Nanobody variants against a Rhizobium/Agrobacterium transcriptional regulator

A glutamate stands out at this site, a negative charge on a strand flanked by loops and a helix. The target is a transcriptional regulator from the Rhizobium/Agrobacterium group, possibly one domain of it, and the binder is a nanobody. Every structure and binding effect here is inferred by computation, not observed.

Target: MPTLTGMHLRAARALLRWRVQDLARKSRVPIETLKRAELLDGPANMTAPEQEAVIKVLQMAGVSLIEDPVLGFGAAFNRQPRSSDLIG

Starting nanobody: QVQLVESGGGSVQAGGSLRLSCAASGSTSDIFIMGWFRQAPGKEREGVAALLTVNGQTYYADSVKGRFTVSLDNAKNTVYLQMNSLKPEDTALYYCAAVLVGSPGVRANSDGYYWGQGTQVTVSA

Modelled complex:
Amino acid sequence: MPTLTGMHLRAARALLRWRVQDLARKSRVPIETLKRAELLDGPANMTAPEQEAVIKVLQMAGVSLIEDPVLGFGAAFNRQPRSSDLIG
Amino acid sequence: QVQLVESGGGSVQAGGSLRLSCAASGSTSDIFIMGWFRQAPGKEREGVAALLTVNGQTYYADSVKGRFTVSLDNAKNTVYLQMNSLKPEDTALYYCAAVLVGSPGVRANSDGYYWGQGTQVTVSA
């Protein structure tokens, strides 16, 4: 499991076209926590439960995090996105 | 629950070519990534090439770029690794690997991979 970073949050939201408010609502993580985390390039500075909640919401929308020497670093759809996944 | 079976390994002289195959069975529609790893004696297992099933995008380790090509035959649920211009340093046990949809993330050498049994590639000078 990759460490959740601010870059991951920005990449995942860009793939989904979600605003930070959409991620906050879906994950139930405070919007200010997410905003601060996205200012970082490294570890998101979130509690373990908050990280798990974000990762779960992203996974339900078909997005997986990547930290791999061959695949690179970022986020990717693990299936074709549905119209409902792209609605924040 | 995915089973992976590799084939196509063998011995070849430097400059030669080999084509590895990996047939997948079971919950193959759940496969997110198909890829190849290798491990030489006394070294850590390393990623060689990978393919994302959602869009067909391919990725390669720097040491094999331009020489190796990964491809997928969806009808046969089989991934291939075409290895050209082989060098003695390519000698290793090659493993097919798969990551399924439902994995929350991808990290090298993760326990979340499904693995084949491996097929030996030996390149002599």

Numbering runs sequentially along each chain, without an antibody scheme. Mutations are always in the nanobody, and each variant is compared with the baseline, the best design so far.

1. With methionine in place of Leu52 and threonine in place of Val101, the variant scores far above the starting design. In CDR2, leucine only grazes the target's Leu71 and Ala76, whereas the longer, flexible methionine packs against Ala76. In CDR3, threonine loosens valine's contact with target Asn78. The binder's Val54 and Arg107 gain packing on Asn78 and Pro2 respectively, while its Ala50 leaves Leu71. Methionine's reach may help, but neither mutation is tested alone. Both enter the baseline.

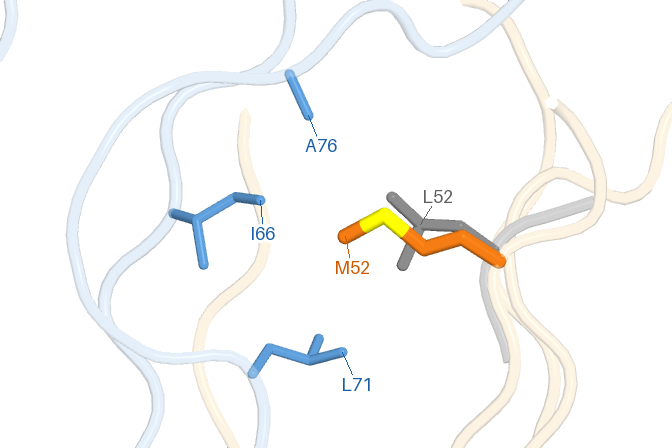
Methionine (orange) in place of Leu52 (gray), with target Ile66, Leu71 and Ala76 (blue). Throughout, dashed lines are the polar contacts of just the one model drawn; only those that persist from model to model count as bonds in the text.

2. Lysine in place of Phe32, with glycine in place of Ser103, is strongly disfavored by the calculation. In the baseline, the CDR1 phenylalanine rests on the target's Ser64 and Asn78, and the serine makes backbone hydrogen bonds with the same pair. The variant has no reliable docked position. Losing the ring or loosening CDR3 could be responsible.

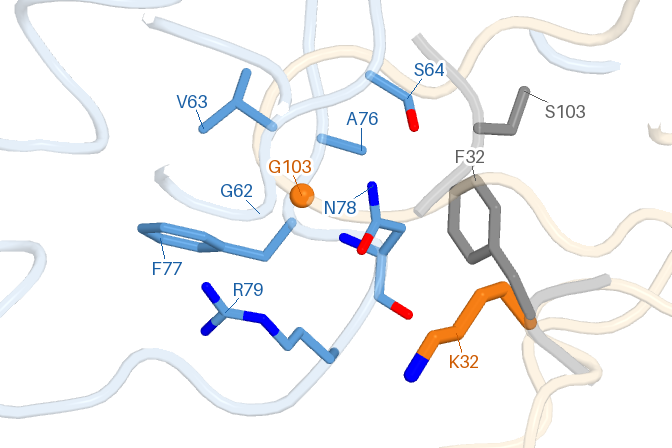
Lysine in place of Phe32 and glycine in place of Ser103, overlaid on the earlier design's pose near target Ser64 and Asn78.

3. Alanine in place of Val54 and leucine in place of Tyr59 score far below the baseline. These CDR2 residues cover separate patches: valine lies against target Asn78 and Arg79, with a backbone hydrogen bond to Gln80, and tyrosine covers Val70 and Leu71. Both replacements offer less surface, which may explain why no convincing complex emerges.

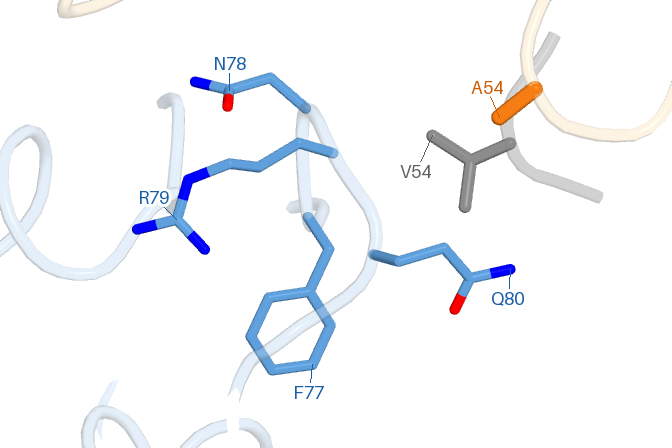
Alanine in place of Val54, beside target Asn78, Arg79 and Gln80.

4. The variant with threonine in place of Tyr59 and alanine in place of Pro104 is heavily disfavored. Proline, in CDR3, packs on the target's Met1 and Gln59, and its backbone bonds to that of Leu65. Alanine is less rigid, and threonine is short for covering target Val70 and Leu71. The pose is too uncertain to show new contacts.

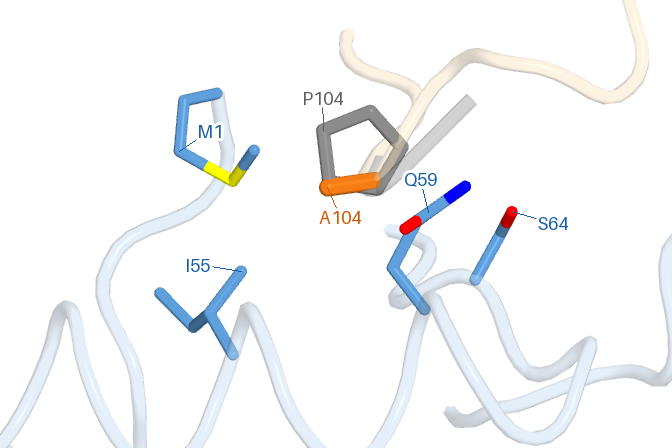
Alanine in place of Pro104, near target Met1, Ile55 and Gln59.

5. Serine in place of Gly102, together with alanine in place of Val106, scores well below the baseline. Alanine retains valine's backbone pairing with target Leu65 and Glu67. Serine keeps glycine's bond to Gln59 but loses the one to Asn78. The binder's Ser103 and Pro104 also lose their bonds to Ser64 and Leu65, suggesting a shifted loop, for which renewed packing of its Ala50 on Leu71 does not compensate.

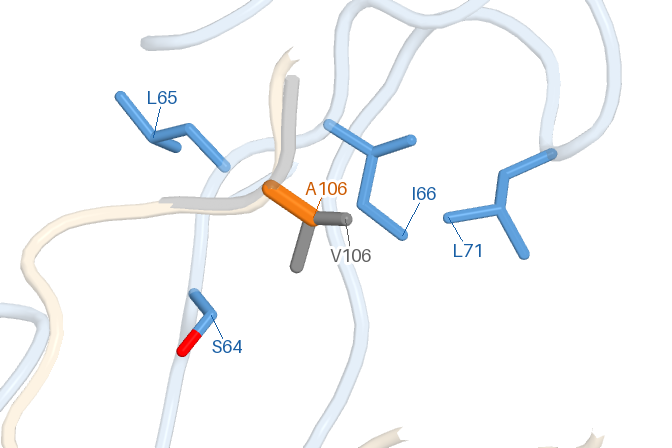
Alanine in place of Val106, with target Leu65, Ile66 and Leu71.

6. Pairing leucine in place of Tyr59 with alanine in place of Pro104 leaves the variant far below the baseline. No dependable pose is found. Leucine is hydrophobic but lacks tyrosine's flat face for target Val70 and Leu71, and the proline ring against Met1 is gone too, so the cause remains ambiguous.

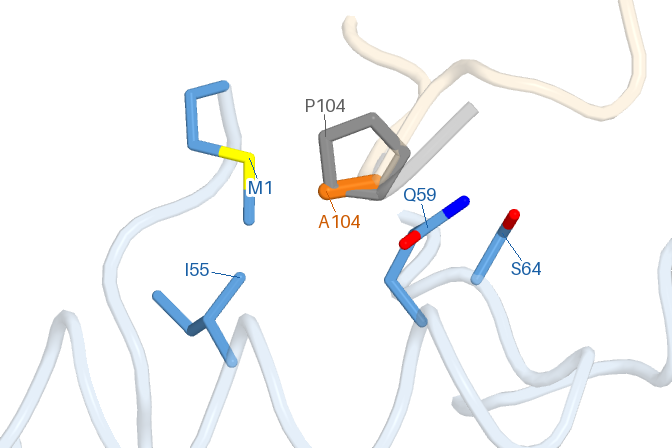
Alanine in place of Pro104, alongside target Met1, Gln59 and Ser64.

7. Phenylalanine in place of Tyr59, with lysine in place of Arg107, is favored by the calculation. Phenylalanine still packs on target Val70 and Leu71, so the hydroxyl appears dispensable. The baseline arginine packs on Pro2 but has lost the starting design's salt bridge to Glu67. Lysine restores that bridge and packs on both Met1 and Pro2. Either mutation could supply the gain, and both are carried forward.

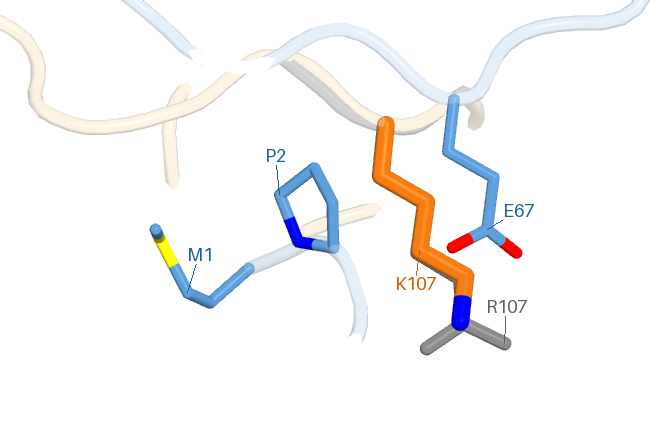
Lysine in place of Arg107, with target Met1, Pro2 and Glu67.

8. With leucine in place of Phe32 and phenylalanine in place of Tyr113, the variant scores far below the new baseline. The Phe32 ring spans target Ser64, Phe77 and Asn78, while Tyr113 in CDR3 merely brushes Asp68 and Leu71. The variant cannot be placed confidently. Lost ring packing is plausible, although the tyrosine hydroxyl might support the nanobody's own structure.

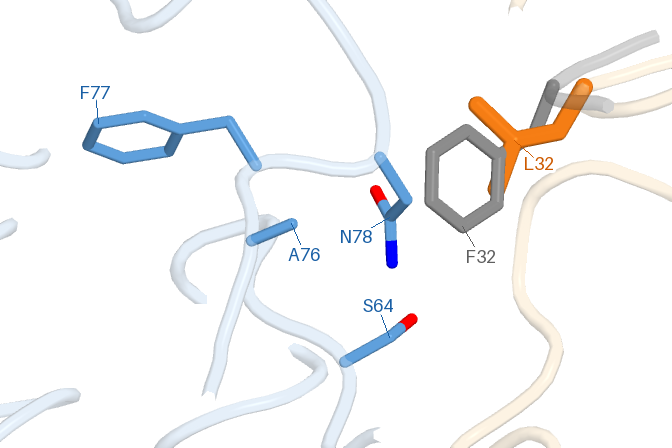
Leucine in place of Phe32, facing target Ser64, Phe77 and Asn78.

9. The calculation strongly disfavors lysine in place of Ala108 combined with isoleucine in place of Tyr113. Alanine makes a backbone hydrogen bond to target Asp68, which the tyrosine only skims. A positive charge might seem suited to this acidic stretch, yet no trustworthy pose results. Crowding or altered CDR3 shape is possible, but contacts cannot settle it.

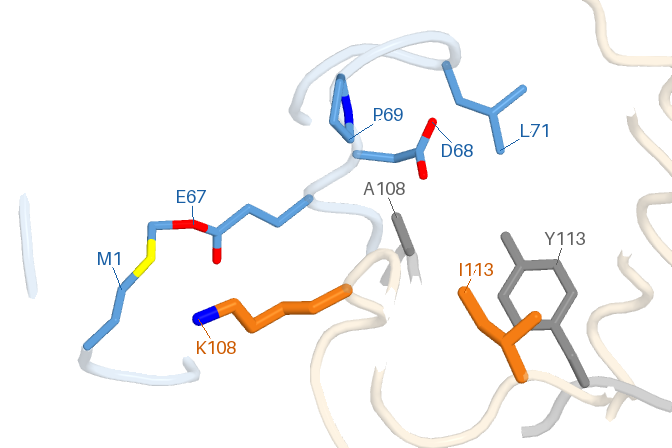
Lysine in place of Ala108 and isoleucine in place of Tyr113, near target Glu67, Asp68 and Leu71.

10. Arginine in place of Ser103 and leucine in place of Pro104 score far below the baseline. Arginine loses serine's backbone bonds to target Ser64 and Asn78 and makes only glancing contact. Leucine adds packing on Ile55 but drops proline's backbone bond to Leu65. The binder's Gly102 also releases Gln59 and Asn78. The added bulk seems to displace the loop.

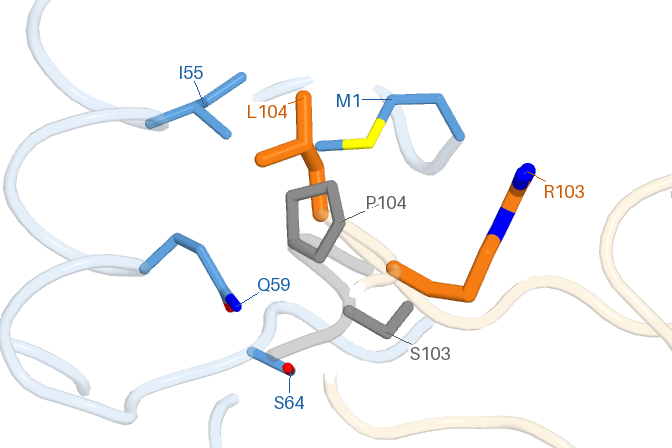
Leucine in place of Pro104 and arginine in place of Ser103, with target Ile55, Gln59 and Ser64.

11. A variant with arginine in place of Gly105 and proline in place of Ala108 is sharply disfavored. Glycine hardly touches the target, while arginine packs on Pro2 and bonds to its backbone. Proline packs on target Asp68 and Pro69 but, lacking an amide hydrogen, loses alanine's bond to Asp68. The binder's Gly102 and Ser103 both lose their bonds to Asn78, which may outweigh the gains.

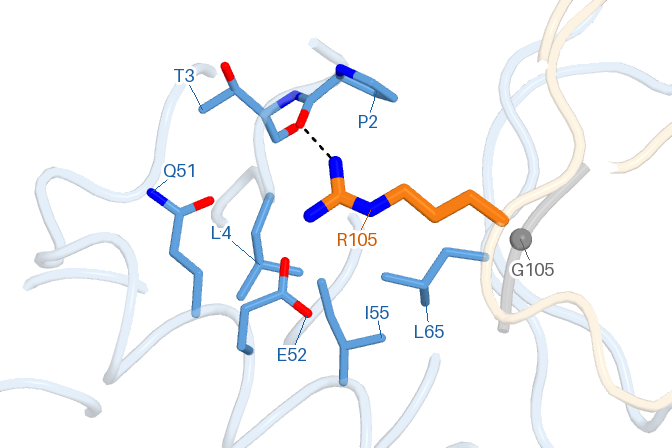
Arginine in place of Gly105, near target Pro2, Glu52 and Leu65.

12. Leucine in place of Phe59, alongside proline in place of Gly102, scores far below the baseline. The predicted pose is unreliable. The ring on target Val70 and Leu71 is removed, and proline restricts a backbone that bonds to target Gln59 and Asn78. Either could disrupt the fit.

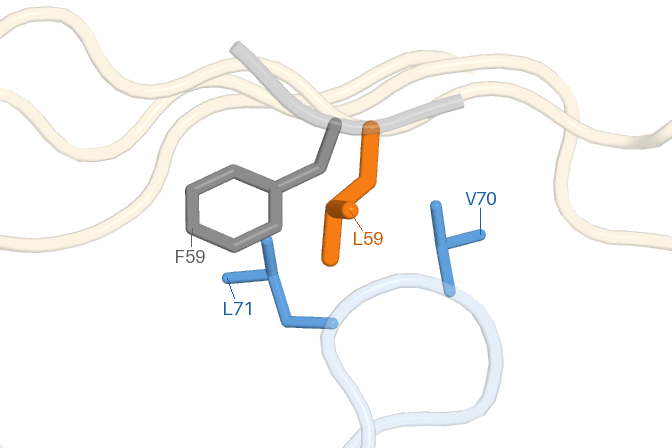
Leucine in place of Phe59, opposite target Val70 and Leu71.

13. Proline in place of Gly102 and arginine in place of Gly105 are strongly disfavored. Proline trades glycine's two hydrogen bonds for packing on target Gln59. Arginine reaches Met1 and Pro2 and forms a salt bridge with Glu52. However, the binder's Lys107 loses its bridge to Glu67, and its Ser103 lets go of Asn78. The new charge pair appears to come at the expense of existing contacts.

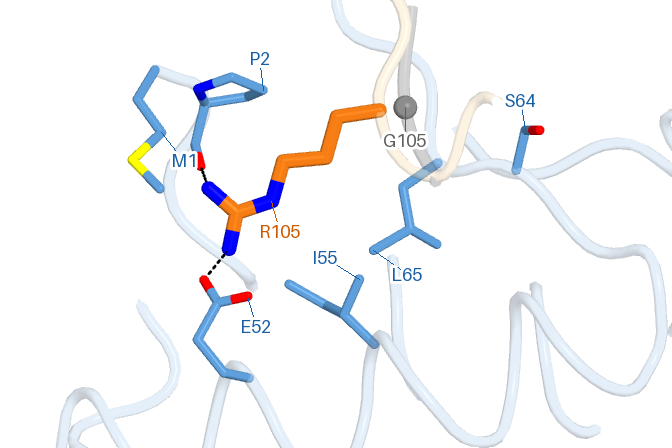
Arginine in place of Gly105, with target Met1, Pro2 and Glu52.

14. With arginine in place of both Gly102 and Gly105, the variant scores far below the baseline. Arg105 again pairs with target Glu52, but Arg102 only grazes Gln59, losing both of glycine's bonds. The binder's Thr101 gains a backbone bond to Asn78 as its Ser103 loses one. The glycines may permit a loop shape that residues with side chains cannot easily adopt.

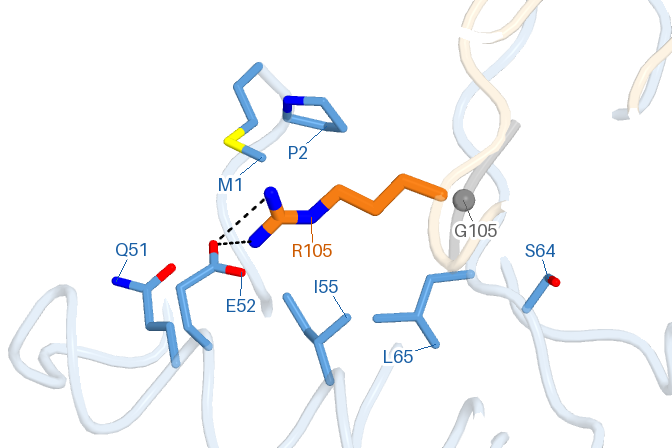
Arginine in place of Gly105, among target Pro2, Glu52 and Ile55.

15. Threonine in place of Pro104, with valine in place of Gly105, is heavily disfavored. Threonine preserves the backbone bond to target Leu65 and exchanges Met1 packing for Ile55, while valine gains packing on Pro2. Bonds to target Gln59 and Asn78 move from the binder's Gly102 to Thr101, and its Ser103 loses Asn78. Keeping the Leu65 bond is evidently not enough when the neighboring loop contacts rearrange.

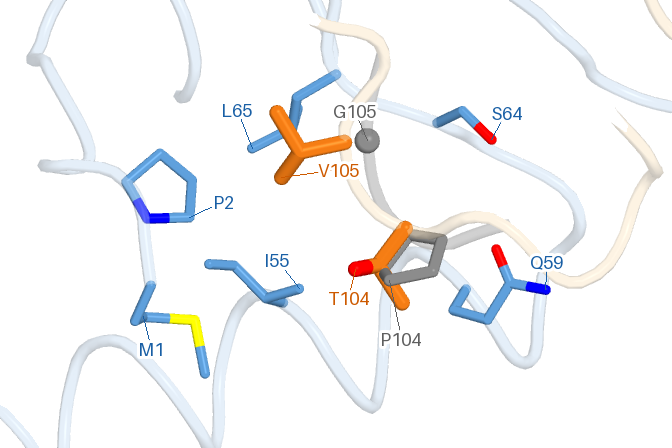
Threonine in place of Pro104 and valine in place of Gly105, with target Pro2, Ile55, Gln59 and Leu65.

16. Tyrosine in place of Pro104 and asparagine in place of Lys107 score far below the baseline. Tyrosine adds packing on target Ile55 but gives up the Leu65 bond. Neutral asparagine bonds to the backbone of Met1 but cannot form lysine's salt bridge with Glu67. The binder's Gly102 and Ser103 also lose Asn78. Both loop shape and charge may contribute.

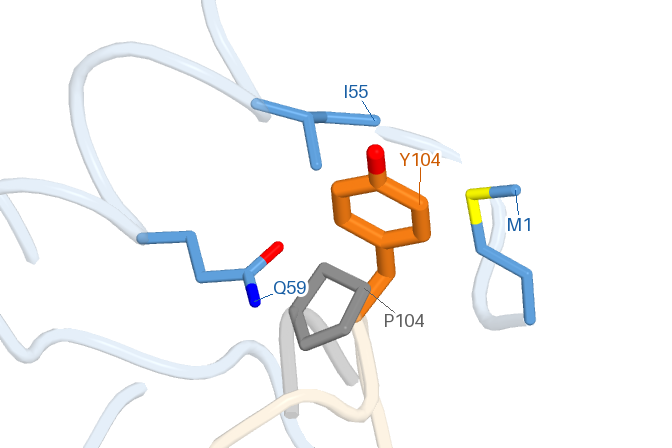
Tyrosine in place of Pro104, against target Met1, Ile55 and Gln59.

The best design is variant 7, carrying Met52, Phe59, Thr101 and Lys107. It scores far above the start, with a confidently predicted interface.

Final nanobody: QVQLVESGGGSVQAGGSLRLSCAASGSTSDIFIMGWFRQAPGKEREGVAALMTVNGQTFYADSVKGRFTVSLDNAKNTVYLQMNSLKPEDTALYYCAAVLTGSPGVKANSDGYYWGQGTQVTVSA

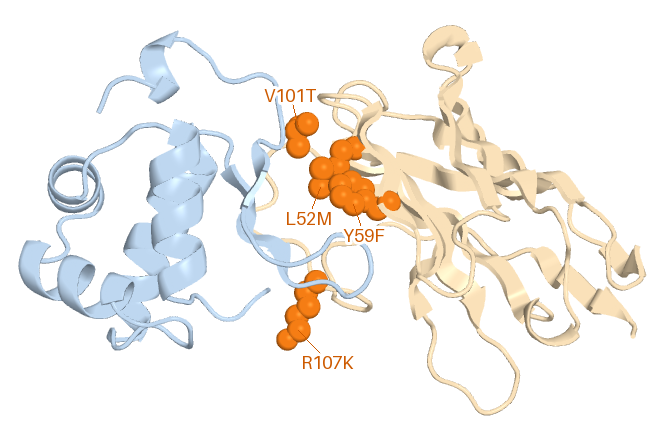
The final complex, with the target pale blue, the binder pale orange and side chains that differ from the start as orange spheres.

The predictions favor a CDR3 whose backbone follows the target's Ser64 to Asp68 stretch and also bonds to Gln59 and Asn78. In the binder, that means keeping Gly102, Ser103, Pro104, Gly105, Val106 and Ala108, with a positive side chain at 107, here lysine, for target Glu67.

Around that loop, they favor aromatic rings at binder position 32, against Ser64, Phe77 and Asn78, and at 59, against Val70 and Leu71. Met52 and Val54 supply nonpolar packing on target Ala76 and on Asn78 and Arg79, respectively.

The calculations argue against removing those rings, replacing the binder's Pro104 or Tyr113, or enlarging the two glycines, even to reach target Ile55 or Glu52. Because every mutation comes paired with another, these preferences for single positions remain inferences.